A binder for the bacterial small ribosomal subunit protein bS18 faces a mixed chemical problem. The site combines greasy helical surfaces with loops carrying charges and exposed backbone, so the binder must bury hydrocarbon without stranding polar groups.

Target: MAPRGKSCDFCANSVNKIDYKKINILQKYITDRGKILPRRISGNCARHQRQLTKAIKQARSVALLPYKID

Starting design, a 92-residue minibinder: SKREIRRKLLRAMRESKSFEEIIRKILKVLIKQGGNISPEGVKKYIKEAKEIENEELYNLLKKLHEILLNEKNPEKRREKLGKILEELERMQ

Here is the predicted structure of the unmutated complex.
Amino acid sequence: MAPRGKSCDFCANSVNKIDYKKINILQKYITDRGKILPRRISGNCARHQRQLTKAIKQARSVALLPYKID
Amino acid sequence: SKREIRRKLLRAMRESKSFEEIIRKILKVLIKQGGNISPEGVKKYIKEAKEIENEELYNLLKKLHEILLNEKNPEKRREKLGKILEELERMQ
Repeated sequence: MAPRGKSCDFCANSVNKIDYKKINILQKYITDRGKILPRRISGNCARHQRQLTKAIKQARSVALLPYKID
Repeated sequence: SKREIRRKLLRAMRESKSFEEIIRKILKVLIKQGGNISPEGVKKYIKEAKEIENEELYNLLKKLHEILLNEKNPEKRREKLGKILEELERMQ
């Protein structure tokens, strides 16, 4: 198994902002146990890795809003 | 229990491939568990349904929001929520 590549896939596709609603994209960077892949494994640049982490956390927060007890 | 509900919610999120699917699965869990559902949280879901242009989900969420705000009788609320659950089951 080869290690992950050096280049950021988001940069390669000219992605400016990572949308938290694009779950199919976010899922690629989350393990079966719910952990966010570290940069070494994801290959993302620092900027996109920060955006990705923020997007994943936002998706979780928004999805659970109706569960809140007064 | 609170811990079991949260576990089911996180599982629904992990298994879903779209935000729409997450919304449906989470609402099913919350309605089946019979707990309180936050009208503010549902209002956020309404915004998201409009942004992804899912009119069917949008209309369903609007109905749910009205029930949560306006139906104070627990028995009638439970009955109306049951109908929402039936609609959610059909949308799969």

All structures and binding outcomes here are computed from models, not measured. Each candidate changes binder residues in the template, meaning the best design so far.

## Candidate 1

Is Glu48→Gln a predicted gain, loss or draw for binding?

Result: A large loss. In binder helix 3, Glu48 hydrogen-bonds to target Tyr20 and forms a salt bridge with target Lys21. The variant finds no reliable pose, perhaps because glutamine gives up the charge without offering anything in exchange.

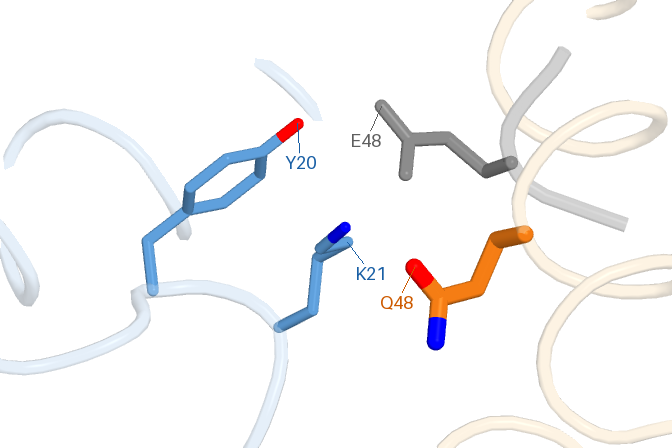
Glu48→Gln beside target Tyr20 and Lys21, with the old side chain gray, the new one orange and target residues blue. Dashes in these pictures mark polar contacts in a single prediction; the text goes by what most predictions agree on, which may be fewer bonds.

## Candidate 2

Does Arg6→Trp gain or lose predicted affinity against the template?

Result: It loses affinity. Arg6, in helix 1, only grazes target Leu64. With tryptophan the docking becomes uncertain, so the rigid double ring may fit poorly here.

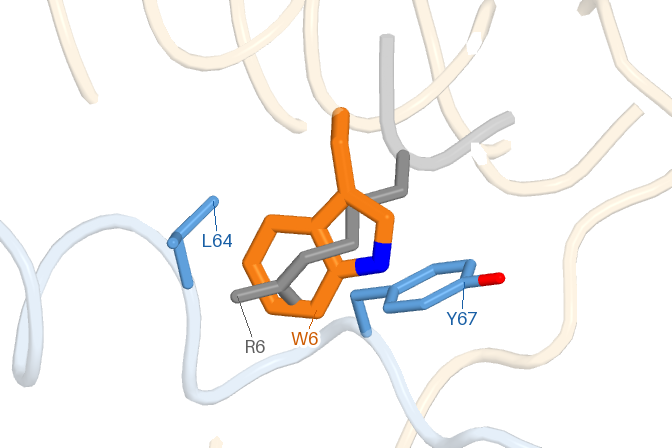
Arg6→Trp with target Leu64 and Tyr67.

## Candidate 3

What is the modelled net effect of Ile5→Leu, Gly41→Lys and Val42→Ile?

Result: A net loss. Ile5 rests on target Tyr67, while Gly41 and Val42 in helix 3 skim target Pro66. No dependable pose emerges, and the blame cannot be divided.

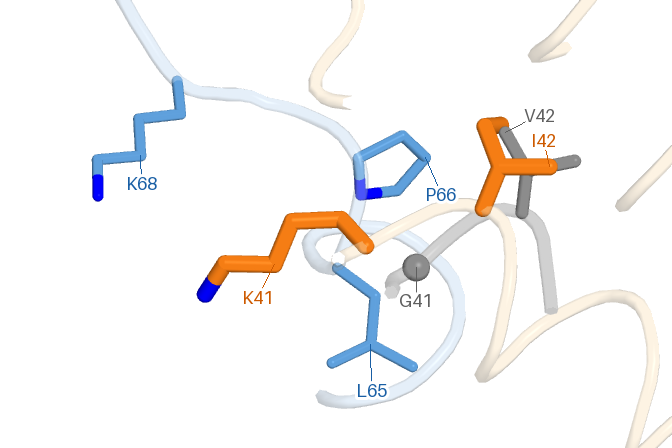
Gly41→Lys and Val42→Ile near target Leu65, Pro66 and Lys68.

## Candidate 4

Is Glu51→Leu predicted to strengthen or weaken binding?

Result: To weaken it sharply. Glu51, in helix 3, also pairs with target Lys21. Leucine cannot form that salt bridge, which may be why the modelled complex becomes unreliable.

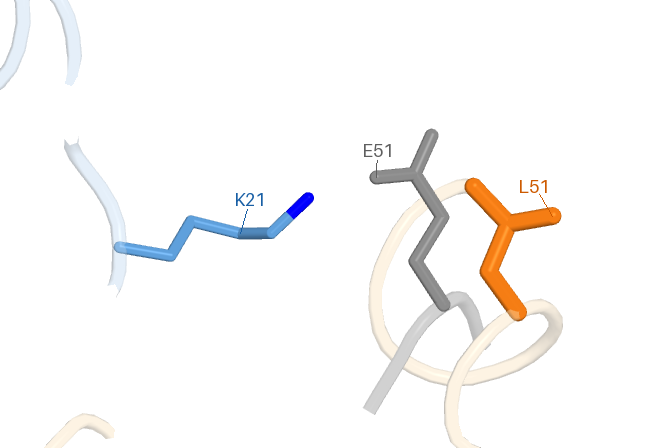
Glu51→Leu overlaid on the template's pose, with target Lys21.

## Candidate 5

Does Ser16→Asn make a better predicted binder than the template?

Result: No, a much poorer one. Ser16, in the loop after helix 1, makes a backbone hydrogen bond to target Gln27. Asparagine retains the backbone atoms, so that contact alone doesn't explain why the pose becomes doubtful.

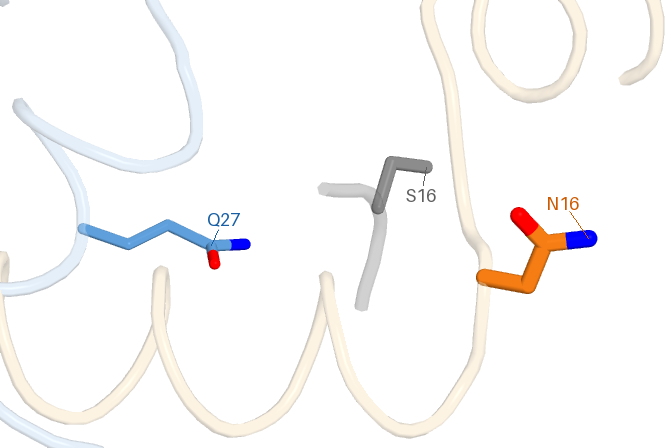
Ser16→Asn overlaid on the template's pose, with target Gln27.

## Candidate 6

Could Gly41→Ala, Tyr45→Phe and Glu51→Trp cost the binder some grip?

Result: Yes, the predicted grip loosens greatly, leaving no trustworthy pose. Phenylalanine lacks the hydroxyl that Tyr45 offers to the backbone of target Ala63. Tryptophan removes a salt bridge, and alanine adds bulk near target Pro66. Any could contribute.

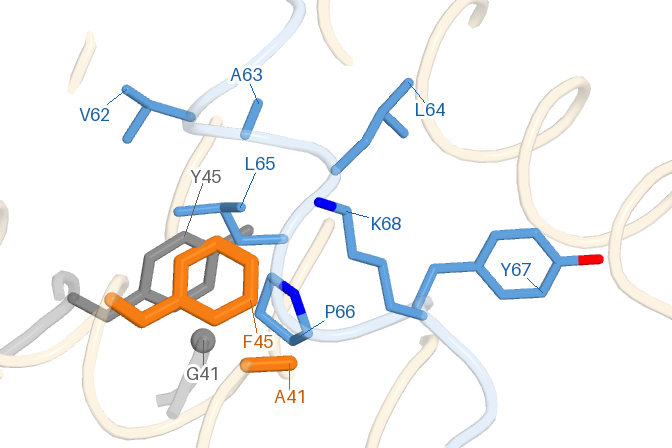
Tyr45→Phe and Gly41→Ala overlaid on the template's pose, along target Val62 through Lys68.

## Candidate 7

Does Met13→Phe count as a computed gain, loss or draw?

Result: A gain, and Phe13 enters the template. Met13, in helix 1, lies against target Arg60, Ala63 and Leu64. Phenylalanine settles on Ala59 and Arg60, and its backbone takes over from binder Arg14 in bonding to target Gln27. Binder Ile22 also reaches target Ala63. The flat ring probably fills this patch better than a flexible chain.

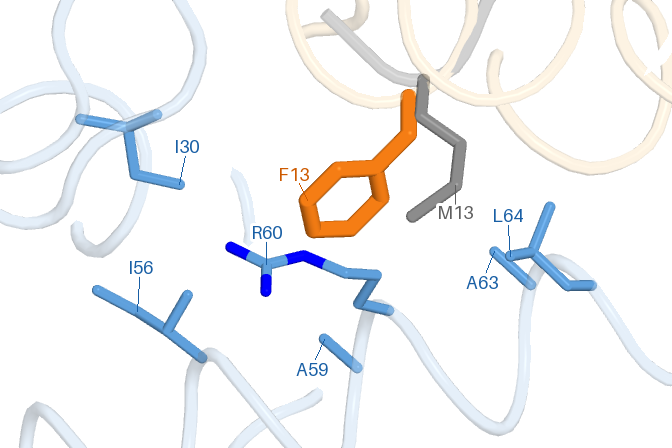
Met13→Phe among target Ala59, Arg60, Ala63 and Leu64.

## Candidate 8

Do Leu9→Ile, Arg14→Met and Leu27→Met raise or lower predicted affinity?

Result: They lower it greatly. In helix 1, Ile9 keeps target Leu64 but loses Tyr67. Met14 trades arginine's hydrogen bond to the target Asp32 backbone for contact with Ile30. Met27, in helix 2, sits closer to target Pro66, apparently too little to compensate.

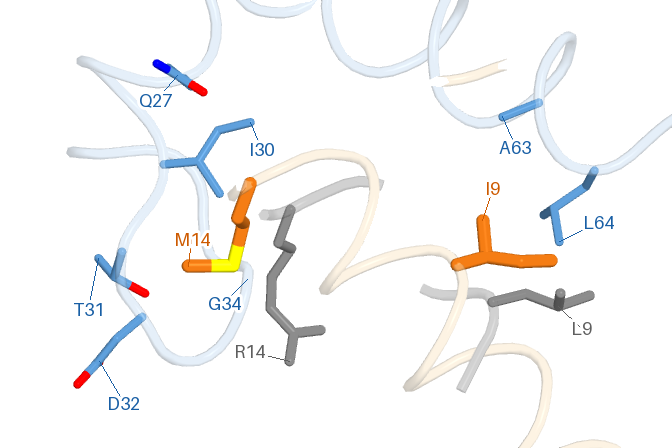
Arg14→Met and Leu9→Ile with target Ile30, Asp32, Gly34 and Leu64.

## Candidate 9

What does Phe13→Val do to modelled binding overall?

Result: A net loss. Valine still meets target Arg60 but gives up Ala59 and the backbone bond to Gln27. Hydrophobicity alone seems insufficient here; the side chain also needs reach.

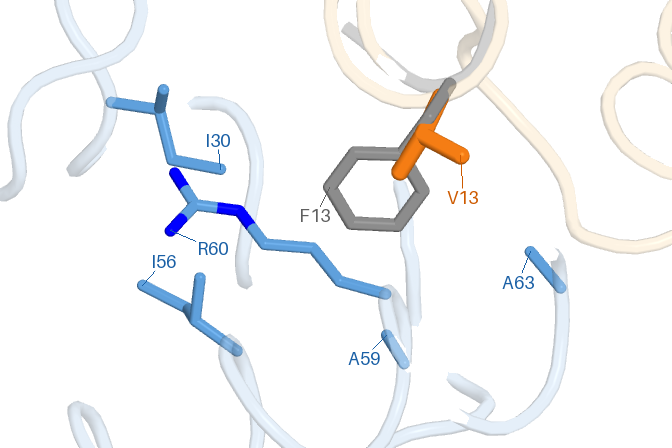
Phe13→Val with target Ala59, Arg60 and Ala63.

## Candidate 10

Should we expect Arg6→Leu to strengthen or weaken binding?

Result: It is predicted to strengthen it, and Leu6 joins the template. Where arginine brushes target Leu64 and Ile69, leucine nestles against Leu64 and Tyr67. Given tryptophan's result, this nonpolar patch seems to prefer a medium-sized aliphatic group.

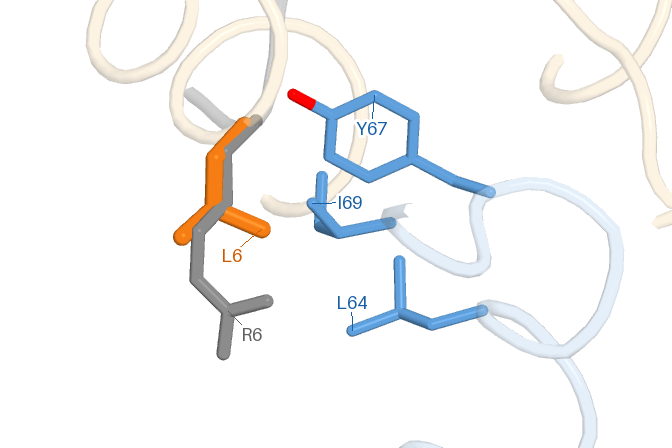
Arg6→Leu with target Leu64, Tyr67 and Ile69.

## Candidate 11

Is the Ile22→Val version expected to outperform the template?

Result: No, they are on par, and the template stays. Both side chains reach from helix 2 to target Ile23 and Ala63. Binder Leu6 and Leu10 lose touch with target Tyr67 and Arg60, respectively, at no evident cost.

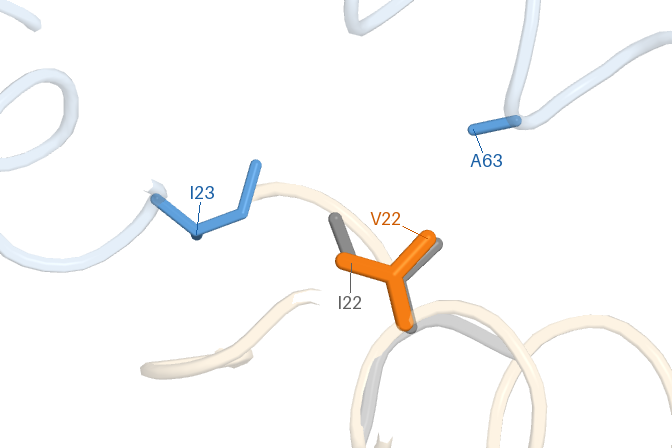
Ile22→Val with target Ile23 and Ala63.

## Candidate 12

Could Gly41→Ser loosen the modelled hold on the target?

Result: Yes, severely. Glycine lies lightly against target Leu65 and Pro66, whereas serine grazes Ala63 in a shifted pose. Helix 1 gains contact with target Arg33 and Gly34, but binder Lys2, Ile5 and Leu6 all leave target Tyr67. Even a small side chain may crowd this spot.

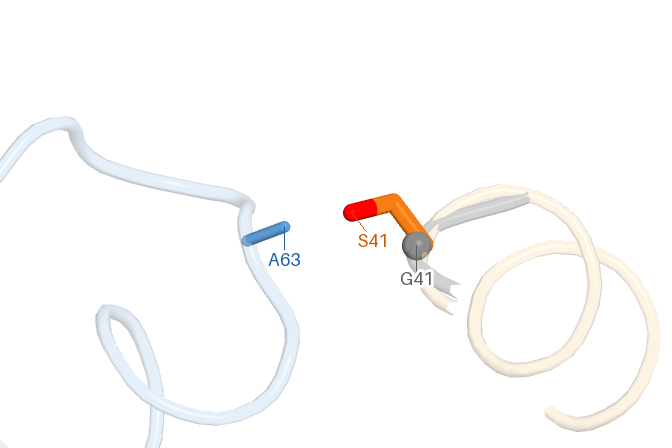
Gly41→Ser near target Ala63, with the old binder overlaid on the new pose.

## Candidate 13

Are Leu10→Phe, Tyr45→Asp and Glu48→Arg a predicted gain, loss or draw?

Result: A large loss, with no credible docking. Phenylalanine enlarges the residue touching target Arg60, aspartate removes the ring covering target Ala63 and Pro66, and arginine puts positive charge beside target Lys21. Each is a plausible cause.

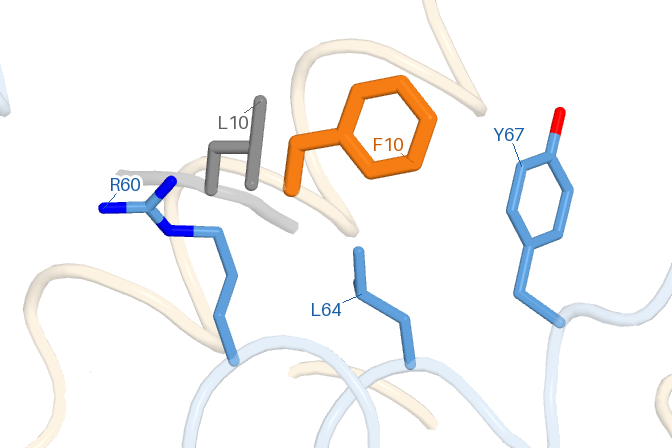
Leu10→Phe overlaid on the template's pose, with target Arg60, Leu64 and Tyr67.

## Candidate 14

Does computed affinity rise or fall with Phe19→Val?

Result: It falls steeply. From helix 2, Phe19 spans target Tyr20, Lys21, Ile23 and Val62. Valine loses Tyr20 and Val62 and picks up Leu64 as the binder shifts, again pulling helix 1 off target Tyr67. The ring probably holds the binder in register.

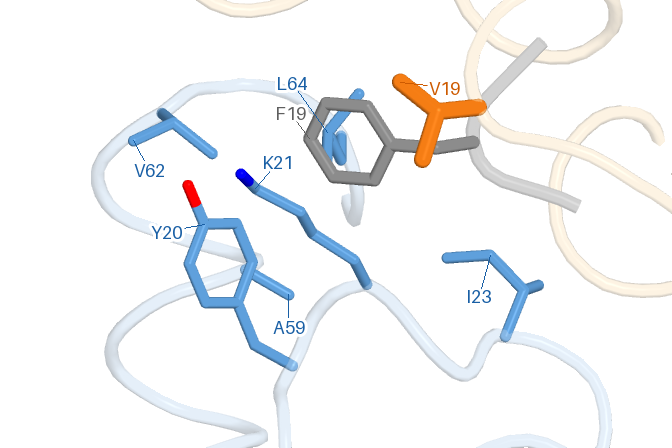
Phe19→Val among target Tyr20, Lys21, Ile23, Val62 and Leu64.

## Candidate 15

What is the predicted net effect of Ile22→Val, Glu48→Leu and Ile52→Leu?

Result: A net gain, and all three enter the template. Val22 keeps its partners, Leu48 leans on target Lys21, and Leu52, previously out of steady contact, just reaches that lysine. The hydrogen bond to target Tyr20 and the salt bridges from binder positions 48 and 51 disappear, while binder Phe13 adds target Ile23 and binder Phe19 adds target Ala59.

Leucine may replace charge pairing by covering the lysine's hydrocarbon stem, which glutamine would do poorly. Ile22→Val alone is neutral, pointing toward the leucines, but neither is tested separately.

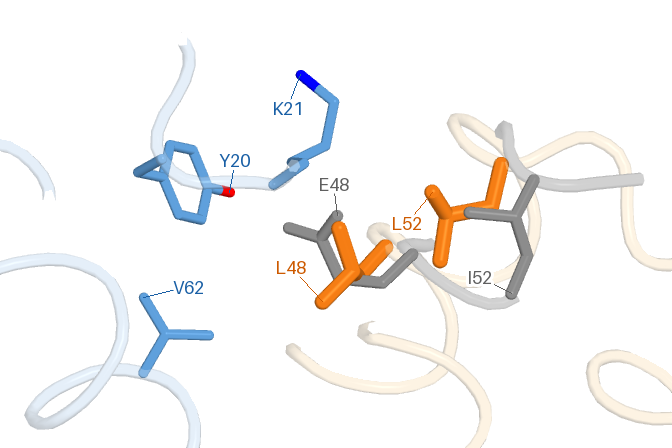
Glu48→Leu and Ile52→Leu with target Tyr20, Lys21 and Val62.

## Candidate 16

Does the model have Glu51→Gln strengthening or weakening binding?

Result: Neither; it stays about the same, and Glu51 remains. The glutamate now only skims target Lys21, and glutamine lightly meets Tyr20 and Lys21. With the salt bridge already gone, the charge appears dispensable.

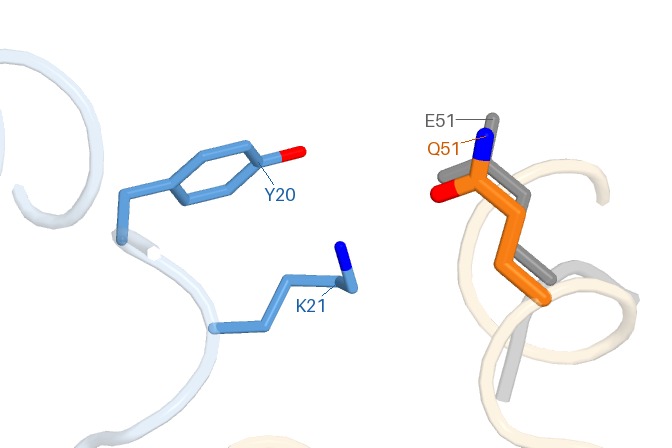
Glu51→Gln with target Tyr20 and Lys21.

## Candidate 17

Do Arg14→Lys, Phe19→Asp and Gly41→Lys make a better predicted binder?

Result: No, a far poorer one, without a convincing pose. Lysine replaces the arginine lying along the target's Asp32–Gly34 loop, aspartate puts charge on a largely nonpolar patch, and position 41 gains bulk. Their separate effects are unknown.

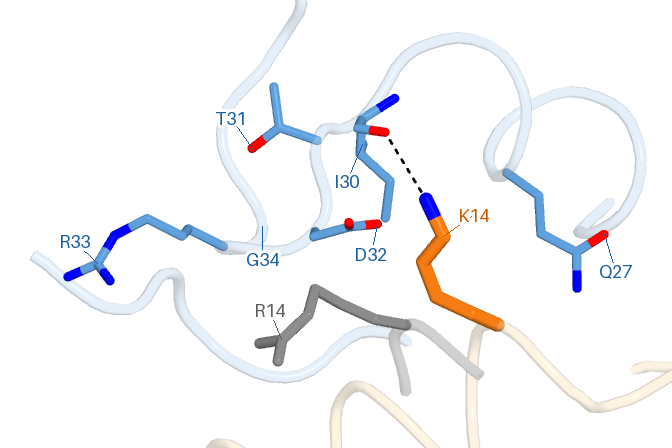
Arg14→Lys with target Gln27, Asp32, Arg33 and Gly34.

## The final design

Candidate 15 is the best overall, carrying Arg6→Leu, Met13→Phe, Ile22→Val, Glu48→Leu and Ile52→Leu. It is predicted to bind far better than the starting design, with a confidently modelled interface.

Final sequence: SKREILRKLLRAFRESKSFEEVIRKILKVLIKQGGNISPEGVKKYIKLAKELENEELYNLLKKLHEILLNEKNPEKRREKLGKILEELERMQ

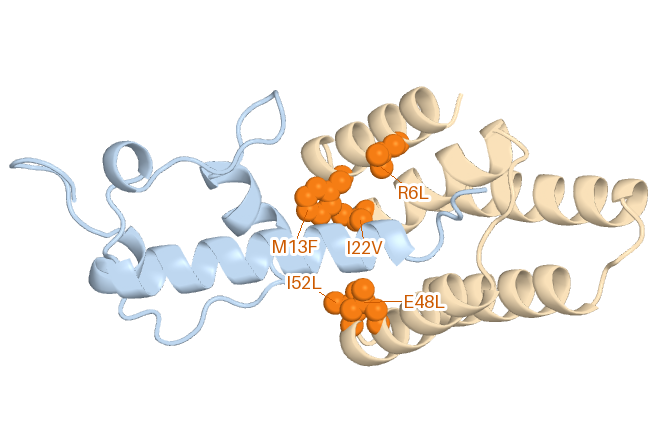
The final complex, with the target pale blue, the binder pale orange and side chains that differ from the start as orange spheres.

## What this target wants

The predictions favor aromatic rings at binder positions 13 and 19, covering the target surface around Ile23, Ala59, Arg60 and Val62. They favor aliphatic side chains at 5, 6 and 9 against target Tyr67, with the latter two also on Leu64. Position 22 accepts isoleucine or valine.

Polar contacts frame this core. Binder Arg14 bonds to the target Asp32 backbone and Tyr45 to that of Ala63, though neither is changed alone. Binder Lys2, Ser16, Lys17 and Ser38 add backbone hydrogen bonds. Target Lys21 accepts either glutamates at 48 and 51 or, in the preferred combination, leucines at 48 and 52.

The predictions argue against shrinking either phenylalanine to valine, adding a side chain at Gly41, or placing tryptophan at 6 or asparagine at 16. They also disfavor removing a salt bridge to target Lys21 without supplying packing in its place.